Nanobody design against a Clostridium GDSL-type esterase/lipase

The target is a GDSL-type esterase/lipase family protein from Clostridium.

Target sequence: MKKIVCIGDSLTSGFGVSKSHSWFSLLENKFSKYLWVNKGINGDTTLGMMDRFYEDVIDEKPNMVIIMGGSNDFLSHRSVESTLDNIKFLVKDALDNHIIPILGIPPFIICSMAMESWDPYCNYALMNSKLELYQNLLKEYSIKENLLVLNFYDLFKNLSINNSIEHFYTDGLHLNSKGQNEMFLLIENLINGINNP

Starting nanobody: QVQLVESGGGLVQAGDSLRLSCAASGRLDSRFQMGWFRQAPGKERERVASIYSRHGLTDYADSVKGRFTISRDNAKRTLYLQMNTLKPEDTAVYYCAAGQGYYYAYWGQGTQVTVSS

Here is the predicted structure of the unmutated complex.
């Protein structure tokens, strides 16, 4: 039985929706022949992910790992450069242990909604500008290293062309059931591509 | 049910060193990350340092990097902050905190550090 571990933060744990509506649960149901393990921790940073990567990922001995983090790094005033370096370290650790890394690029946030739902004095515009630079650097890194990618940033950017983007978010930082379903569809497409190369 | 109690604050001169301690009591989960925060009068509370639970990875604010060292003694259930080369800008109330992820659910009452020029 193939095993997939998902490590990350609240975007991985499914914060903000019922469990049954999270992209993780939708994948578990759709691809029930896989063993899915959720290692999302609400609010985690990439350094926090590094601290637990051995126990939460390596020890699980998965075939694949979805690695997605960085949003909380920027919310807590950490640099894009250090955050990217942490992700590269995790990817290297996975490869060194014969685990196929899948790089998740986190979506942008909706600043006006975040100001209403969370601390209004946080600099959400700066967080979003860091996410934009970060997603560009992650794309460049993934091409250079020939990595499998789940680009949730571009997913929601493209959806915003023909939709009010708020339609997919709960509180500006997290996705609602519609946003979770869009994330699920992107991941489903990747998994189907792996199975039918 | 969980208590965090800071100690070791005081008045010191610029350039001096000071060591803060945070004693944890109650049912604090040893898997919790811990950190030091500070708040100067009229300013927002800011993160000073964090230490993660599994392997003790540390993270520091730029303003204190190279001068401050966070450490943890799990047997004594105590968090430390060694503050070297103190500056007047380090004057603040220092808080110990514990939690999981970025959520610090438990906070101490704070200890005053005052650095005179």
């Amino acid at each position: 039985m193939k095993k997939i571990v998902c490590i990350g933060d609240s975007l991985t744990s499914g914060f903000g929706v019922s469990k049954s509506h999270s992209w993780f649960s939708l994948l578990e149901n759709k691809f029930s022949k896989y063993l899915w393990v959720n290692k999302g921790i609400n609010g985690d940073t990439t350094l926090g992910m590094m601290d637990r990567f051995y126990e939460d990922v390596i020890d699980e001995k998965p075939n694949m790992v979805i690695i997605m983090g960085g949003s909380n790094d920027f919310l807590s005033h950490r640099s894009v450069e250090s955050t990217l370096d942490n992700i590269k370290f995790l990817v290297k650790d996975a490869l060194d242990n014969h685990i196929i890394p899948i790089l998740g690029i986190p979506p942008f946030i909706i600043c006006s909604m975040a100001m209403e739902s969370w601390d209004p004095y946080c600099n959400y515009a700066l967080m979003n500008s860091k996410l934009e630079l970060y997603q560009n650097l992650l794309k460049e890194y993934s091409i250079k290293e020939n990595l499998l990618v789940l680009n949730f940033y571009d997913l929601f950017k493209n959806l915003s062309i023909n939709n009010s983007i708020e339609h997919f978010y709960t509180d500006g930082l997290h996705l609602n059931s519609k946003g979770q379903n869009e994330m699920f569809l992107l991941i489903e497409n990747l998994i189907n591509g792996i199975n039918n190369p | 049910q969980v208590q965090l109690v800071e100690s070791g604050g005081g008045l010191v001169q610029a350039g001096d060193s000071l060591r803060l301690s945070c004693a944890a009591s109650g049912r604090l989960d040893s898997r919790f990350q811990m950190g030091w925060f500070r708040q100067a009068p009229g300013k927002e509370r800011e993160r000073v340092a964090s230490i993660y639970s599994r392997h003790g990875l540390t993270d520091y604010a730029d303003s204190v990097k190279g001068r401050f060292t966070i450490s943890r003694d799990n047997a004594k259930r105590t968090l430390y902050l060694q503050m070297n080369t103190l500056k007047p800008e380090d004057t603040a109330v220092y808080y110990c905190a514990a939690g999981q992820g970025y959520y610090y659910a438990y906070w101490g009452q704070g200890t005053q550090v005052t650095v005179s020029s």

Every statement about binding rests on a computed assessment of a modelled interface; neither structures nor outcomes are measured.

The first design makes R54I in the nanobody's CDR2. R54 lies against target D51 and R52, hydrogen-bonds to D51 through its backbone, and forms salt bridges with target E55 and D56. The variant's predicted grip is far looser than before. It has no reliable pose, so the cause is uncertain, but a β-branched isoleucine may distort the loop beside D51. The starting nanobody remains the template, the best design so far.

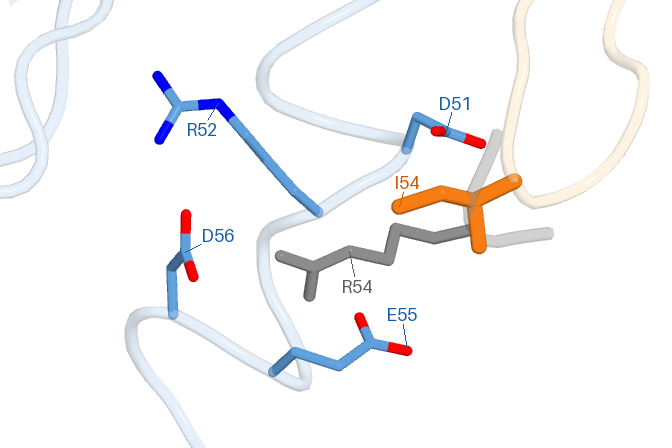
R54I beside target D51, R52, E55 and D56, with the old side chain gray, the new one orange and target residues blue. Only one of the repeated predictions is pictured each time, with dashes for its possible hydrogen bonds; only those that persist from model to model count as bonds in the text.

Next is L57M/G101A/Y103F. L57 in CDR2 rests on target L47, M50 and D51, while in CDR3, G101 skims the target's I41–D44 loop and Y103 grazes its G43. According to the prediction, this variant binds far worse than the template. No dependable pose emerges, and the loss cannot be assigned to any one mutation.

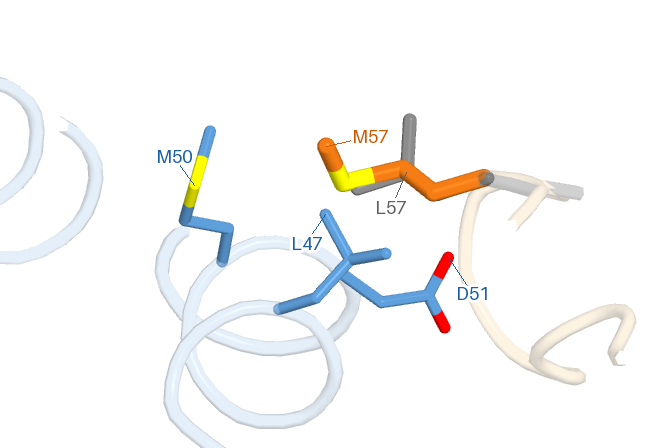
L57M, laid onto the earlier design's pose, with target L47, M50 and D51.

Y52S/H55R/L57F changes CDR2 alone. Y52 hydrogen-bonds to target T45 and lies along L47, G48 and D51; H55 bonds to target D51 and E55; L57 covers target L47, M50 and D51. The modelled binder is likely tighter and becomes the template. S52 and the neighbouring S53 gain hydrogen bonds to target D51, R55 keeps its backbone bond there but loses E55, and F57 extends to target F89. Hydroxyls suit the aspartate and an aromatic ring suits the hydrophobic patch, although this design does not separate their contributions.

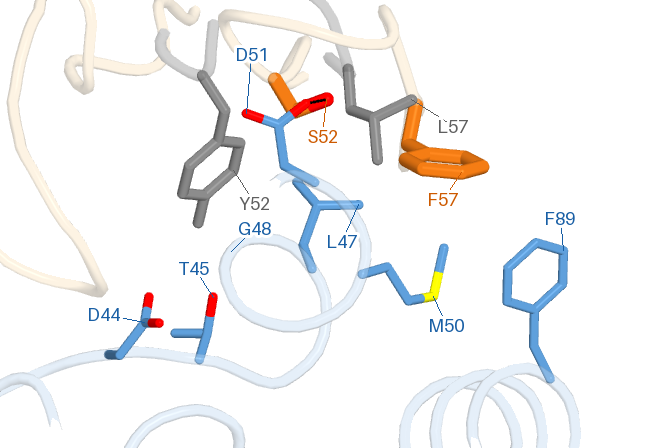
Y52S and L57F with target T45, L47, M50, D51 and F89.

R54K/F57M/Y104N replaces the arginine paired with target E55, the ring reaching target F89, and a CDR3 tyrosine at the edge of target R78. Relative to the template, predicted binding deteriorates sharply. K54 lacks the salt bridge, M57 keeps the hydrophobic contacts but leaves target D51, and N104 makes no lasting contact. These losses may add up.

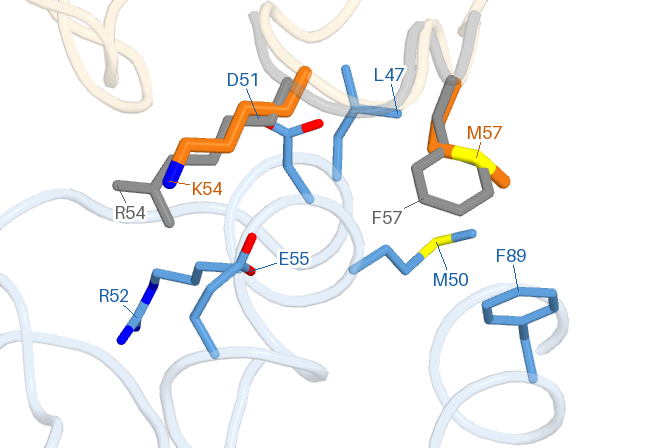
F57M and R54K with target L47, M50, D51, E55 and F89.

S52N alters the serine that touches target L47 and hydrogen-bonds to target D51. With this mutation, computed binding goes down steeply. The complex cannot be placed with confidence; one possibility is that the amide cannot reproduce the hydroxyl's bonding geometry so close to the helix.

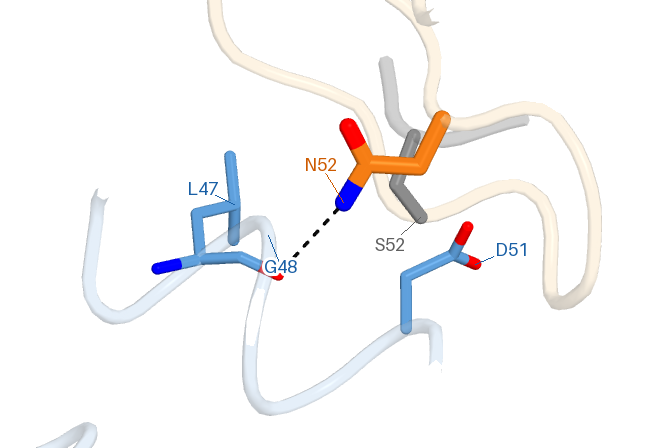
S52N with target L47, G48 and D51.

S52Y/F57L/Y102R restores the starting residues facing target D51 and L47. It also replaces CDR3's Y102, which touches target G43, N72 and L75 and bonds backbone to backbone with G43. The variant is expected to bind about on par with the template, which is kept. Y52 regains its bond to target T45, L57 loses target F89, and R102 adds a hydrogen bond to target N72. Gains and losses may cancel.

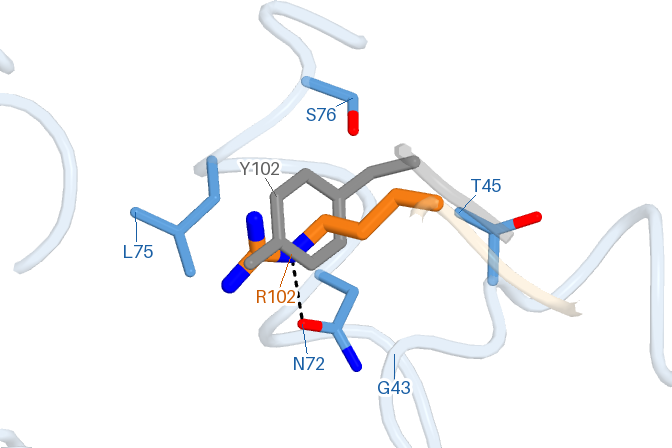
Y102R with target G43, N72 and L75.

S53L replaces a serine that hydrogen-bonds to target D51 through both backbone and side chain. The predicted grip is tighter than before, and the mutation joins the template. L53 only brushes D51, but Q33 in the binder's CDR1 now meets target L47 and hydrogen-bonds to target T45 and R78. The benefit may therefore be indirect, arising from how the loops settle.

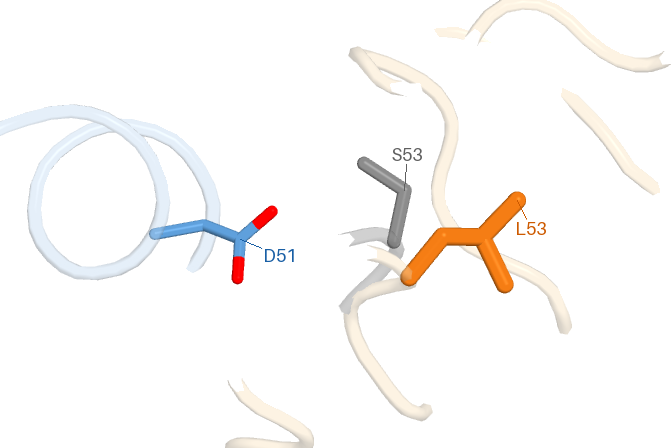
S53L beside target D51.

Y102I exchanges the ring lying against target G43, N72 and L75 for a smaller aliphatic side chain. The prediction has this variant binding better, so it becomes the template. I102 keeps the backbone bond to target G43 and the contact with N72, but gives up L75. Binder Y103 closes onto target G43 and binder R54 onto target E55, while Q33 loses its hydrogen bonds. A compact residue may let CDR3 sit closer to the target loop.

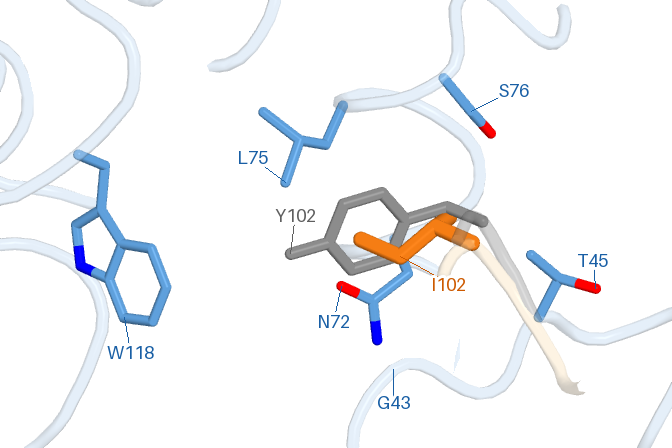
Y102I with target G43, N72, L75 and W118.

Q33V/F57L/Y103F touches each CDR. Q33 leans on target L47, F57 spans target L47, M50, D51 and F89, and Y103 lies over target N42 and G43. In the model, the binder is likely looser than the template. V33 scarcely reaches L47 and L57 misses F89, whereas F103 keeps the tyrosine's contacts. Thinner coverage of the hydrophobic patch is a plausible cause.

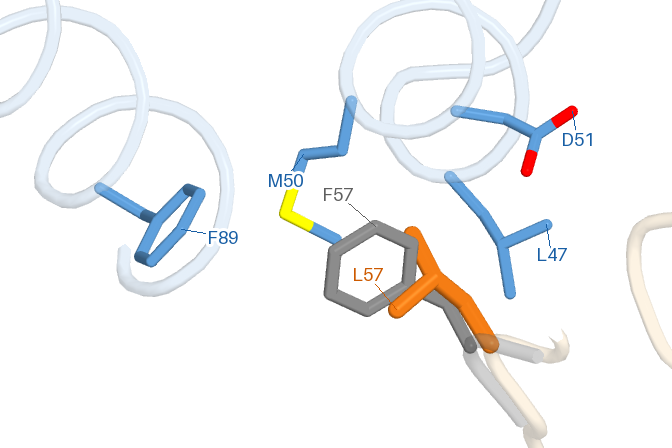
F57L with target L47, M50, D51 and F89.

F57L alone removes the ring from that same patch. Against the template, computed binding deteriorates. Leucine still meets target L47, M50 and D51 but not F89. The binder also loses Q33's contact with target L47, S50's bond to target R78 and R54's backbone bond to target D51. This isolates a preference for phenylalanine, which probably steadies its neighbours as well as reaching farther.

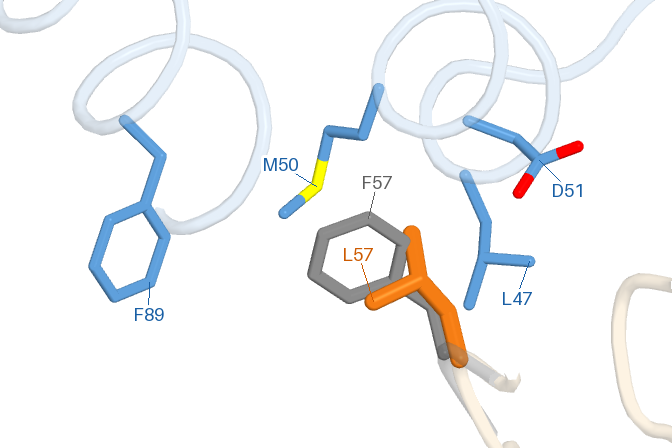
The single mutation F57L with target L47, M50, D51 and F89.

Q33R/L53M/I102N changes the glutamine on target L47, the leucine near target D51 and the isoleucine against target G43 and N72. With these mutations, predicted binding goes down. The pose shifts: R33 forms a salt bridge with target D51, M53 has no stable contact, and N102 bonds to the target G43 backbone without the isoleucine's packing. Binder S50 and S52 lose their bonds to target R78 and D51, respectively, so the new salt bridge may come at the expense of established contacts.

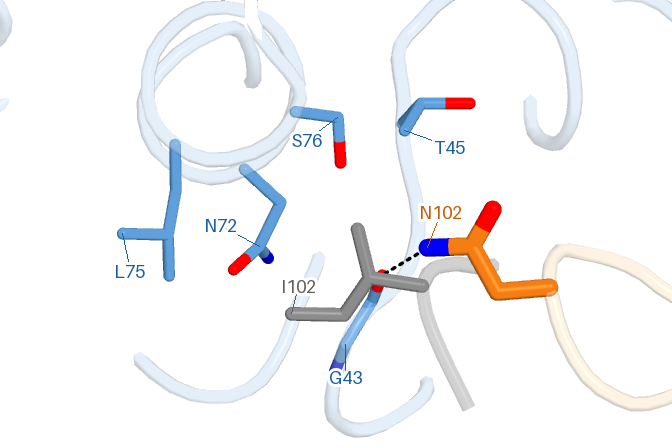
I102N with target G43, T45, N72 and L75.

S52Q lengthens the side chain that hydrogen-bonds to target D51. This variant is expected to show weaker binding than the template. Q52 touches target L47 and D51 without that bond, and binder Q33 loses L47. As with asparagine, an amide seems a poor substitute for the hydroxyl. Size alone is an unlikely explanation, since tyrosine fits in earlier designs, where it finds its own partner in target T45.

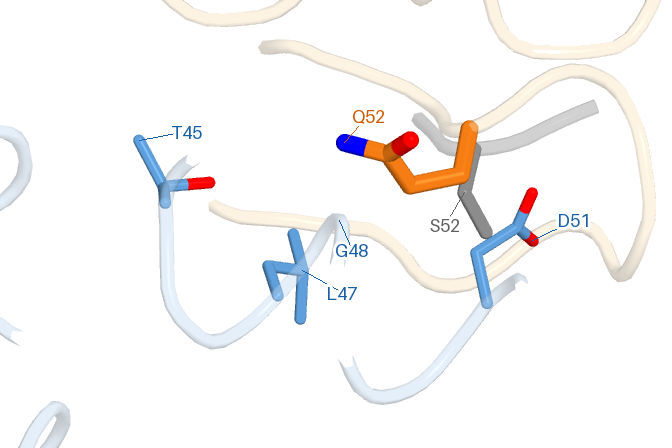
S52Q with target T45, L47, G48 and D51.

R54Y replaces the arginine that contacts target D51 and forms a salt bridge with target E55. The modelled grip is about as tight as before, and the template is unchanged. The tyrosine retains only the backbone bond to D51. Binder R31 gains a salt bridge with target D56, though close to the like-charged target R52, and binder Q33 bonds to target T45. The charge at position 54 appears dispensable here, perhaps because those contacts compensate.

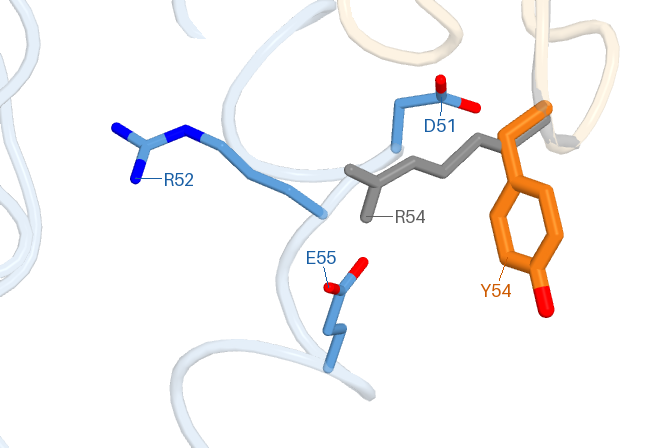
R54Y with target D51, R52 and E55.

G101N adds a side chain where CDR3 passes lightly over target G43, D44 and T45. By the prediction, it binds worse than the template. N101 takes over the packing against target G43 from binder I102, and binder D59 trades its contact with target L47 and salt bridge with R78 for a bond to target S82. Glycine probably allows a close approach that a side chain disturbs.

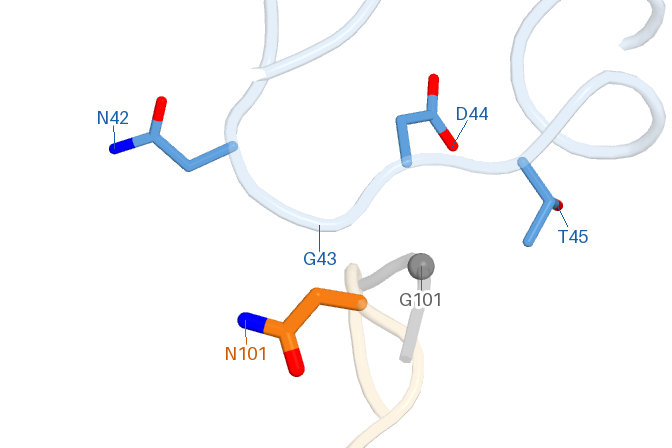
G101N with target N42, G43, D44 and T45.

S52G/R54Y/G56V surrounds target D51, which bonds to the S52 hydroxyl and the R54 backbone and lies just within reach of G56. The computed binder is likely far looser than the template. All three new residues make only glancing contact with D51, binder Q33 and D59 leave target L47, and binder S50 loses target R78. Because R54Y alone is tolerated, S52G, G56V or the combination probably unseats CDR2.

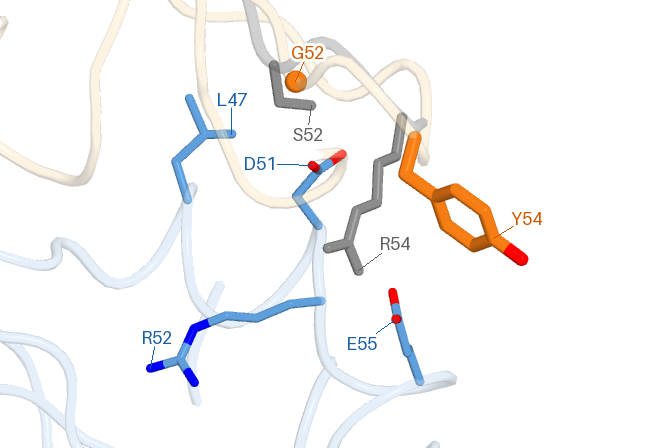
R54Y and S52G with target L47, D51, R52 and E55.

The best design overall is Y52S/S53L/H55R/L57F/Y102I. It is predicted to bind far better than the starting nanobody, and its interface is modelled with confidence.

Final sequence: QVQLVESGGGLVQAGDSLRLSCAASGRLDSRFQMGWFRQAPGKERERVASISLRRGFTDYADSVKGRFTISRDNAKRTLYLQMNTLKPEDTAVYYCAAGQGIYYAYWGQGTQVTVSS

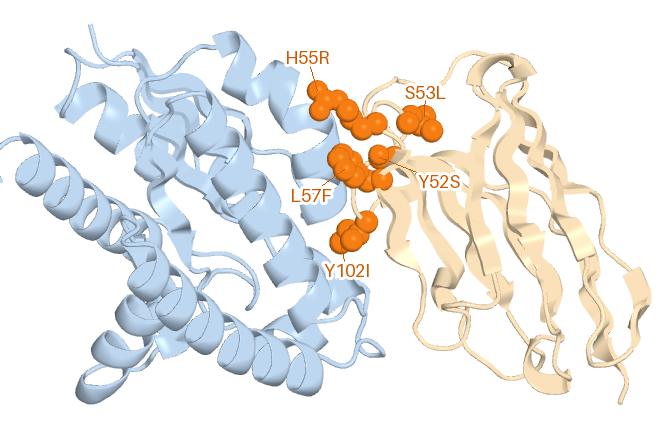
The final complex, with the target pale blue, the binder pale orange and side chains that differ from the start as orange spheres.

The predictions favor a binder whose CDR2 sits on the target helix around D51. Binder position 57 wants phenylalanine, covering target L47 and M50 and reaching F89. Position 52 suits a serine bonded to target D51, supported by the backbones of binder residues 54 and 55. Leucine is preferred to serine at 53, and 54 accepts arginine or tyrosine. Alongside these, binder Q33 and D59 flank target L47, and binder S50 and D59 hold target R78.

In CDR3, the predictions favor a close fit to the target's I41–G43 loop, with Q100 against I41, glycine at 101, a compact hydrophobic isoleucine at 102 bonded through its backbone to G43, and an aromatic ring at 103. They argue against amides at binder position 52, isoleucine at 54, shrinking 57 to leucine and asparagine at 101, and against combinations that cost the hydrogen bonds to target D51 and R78 together.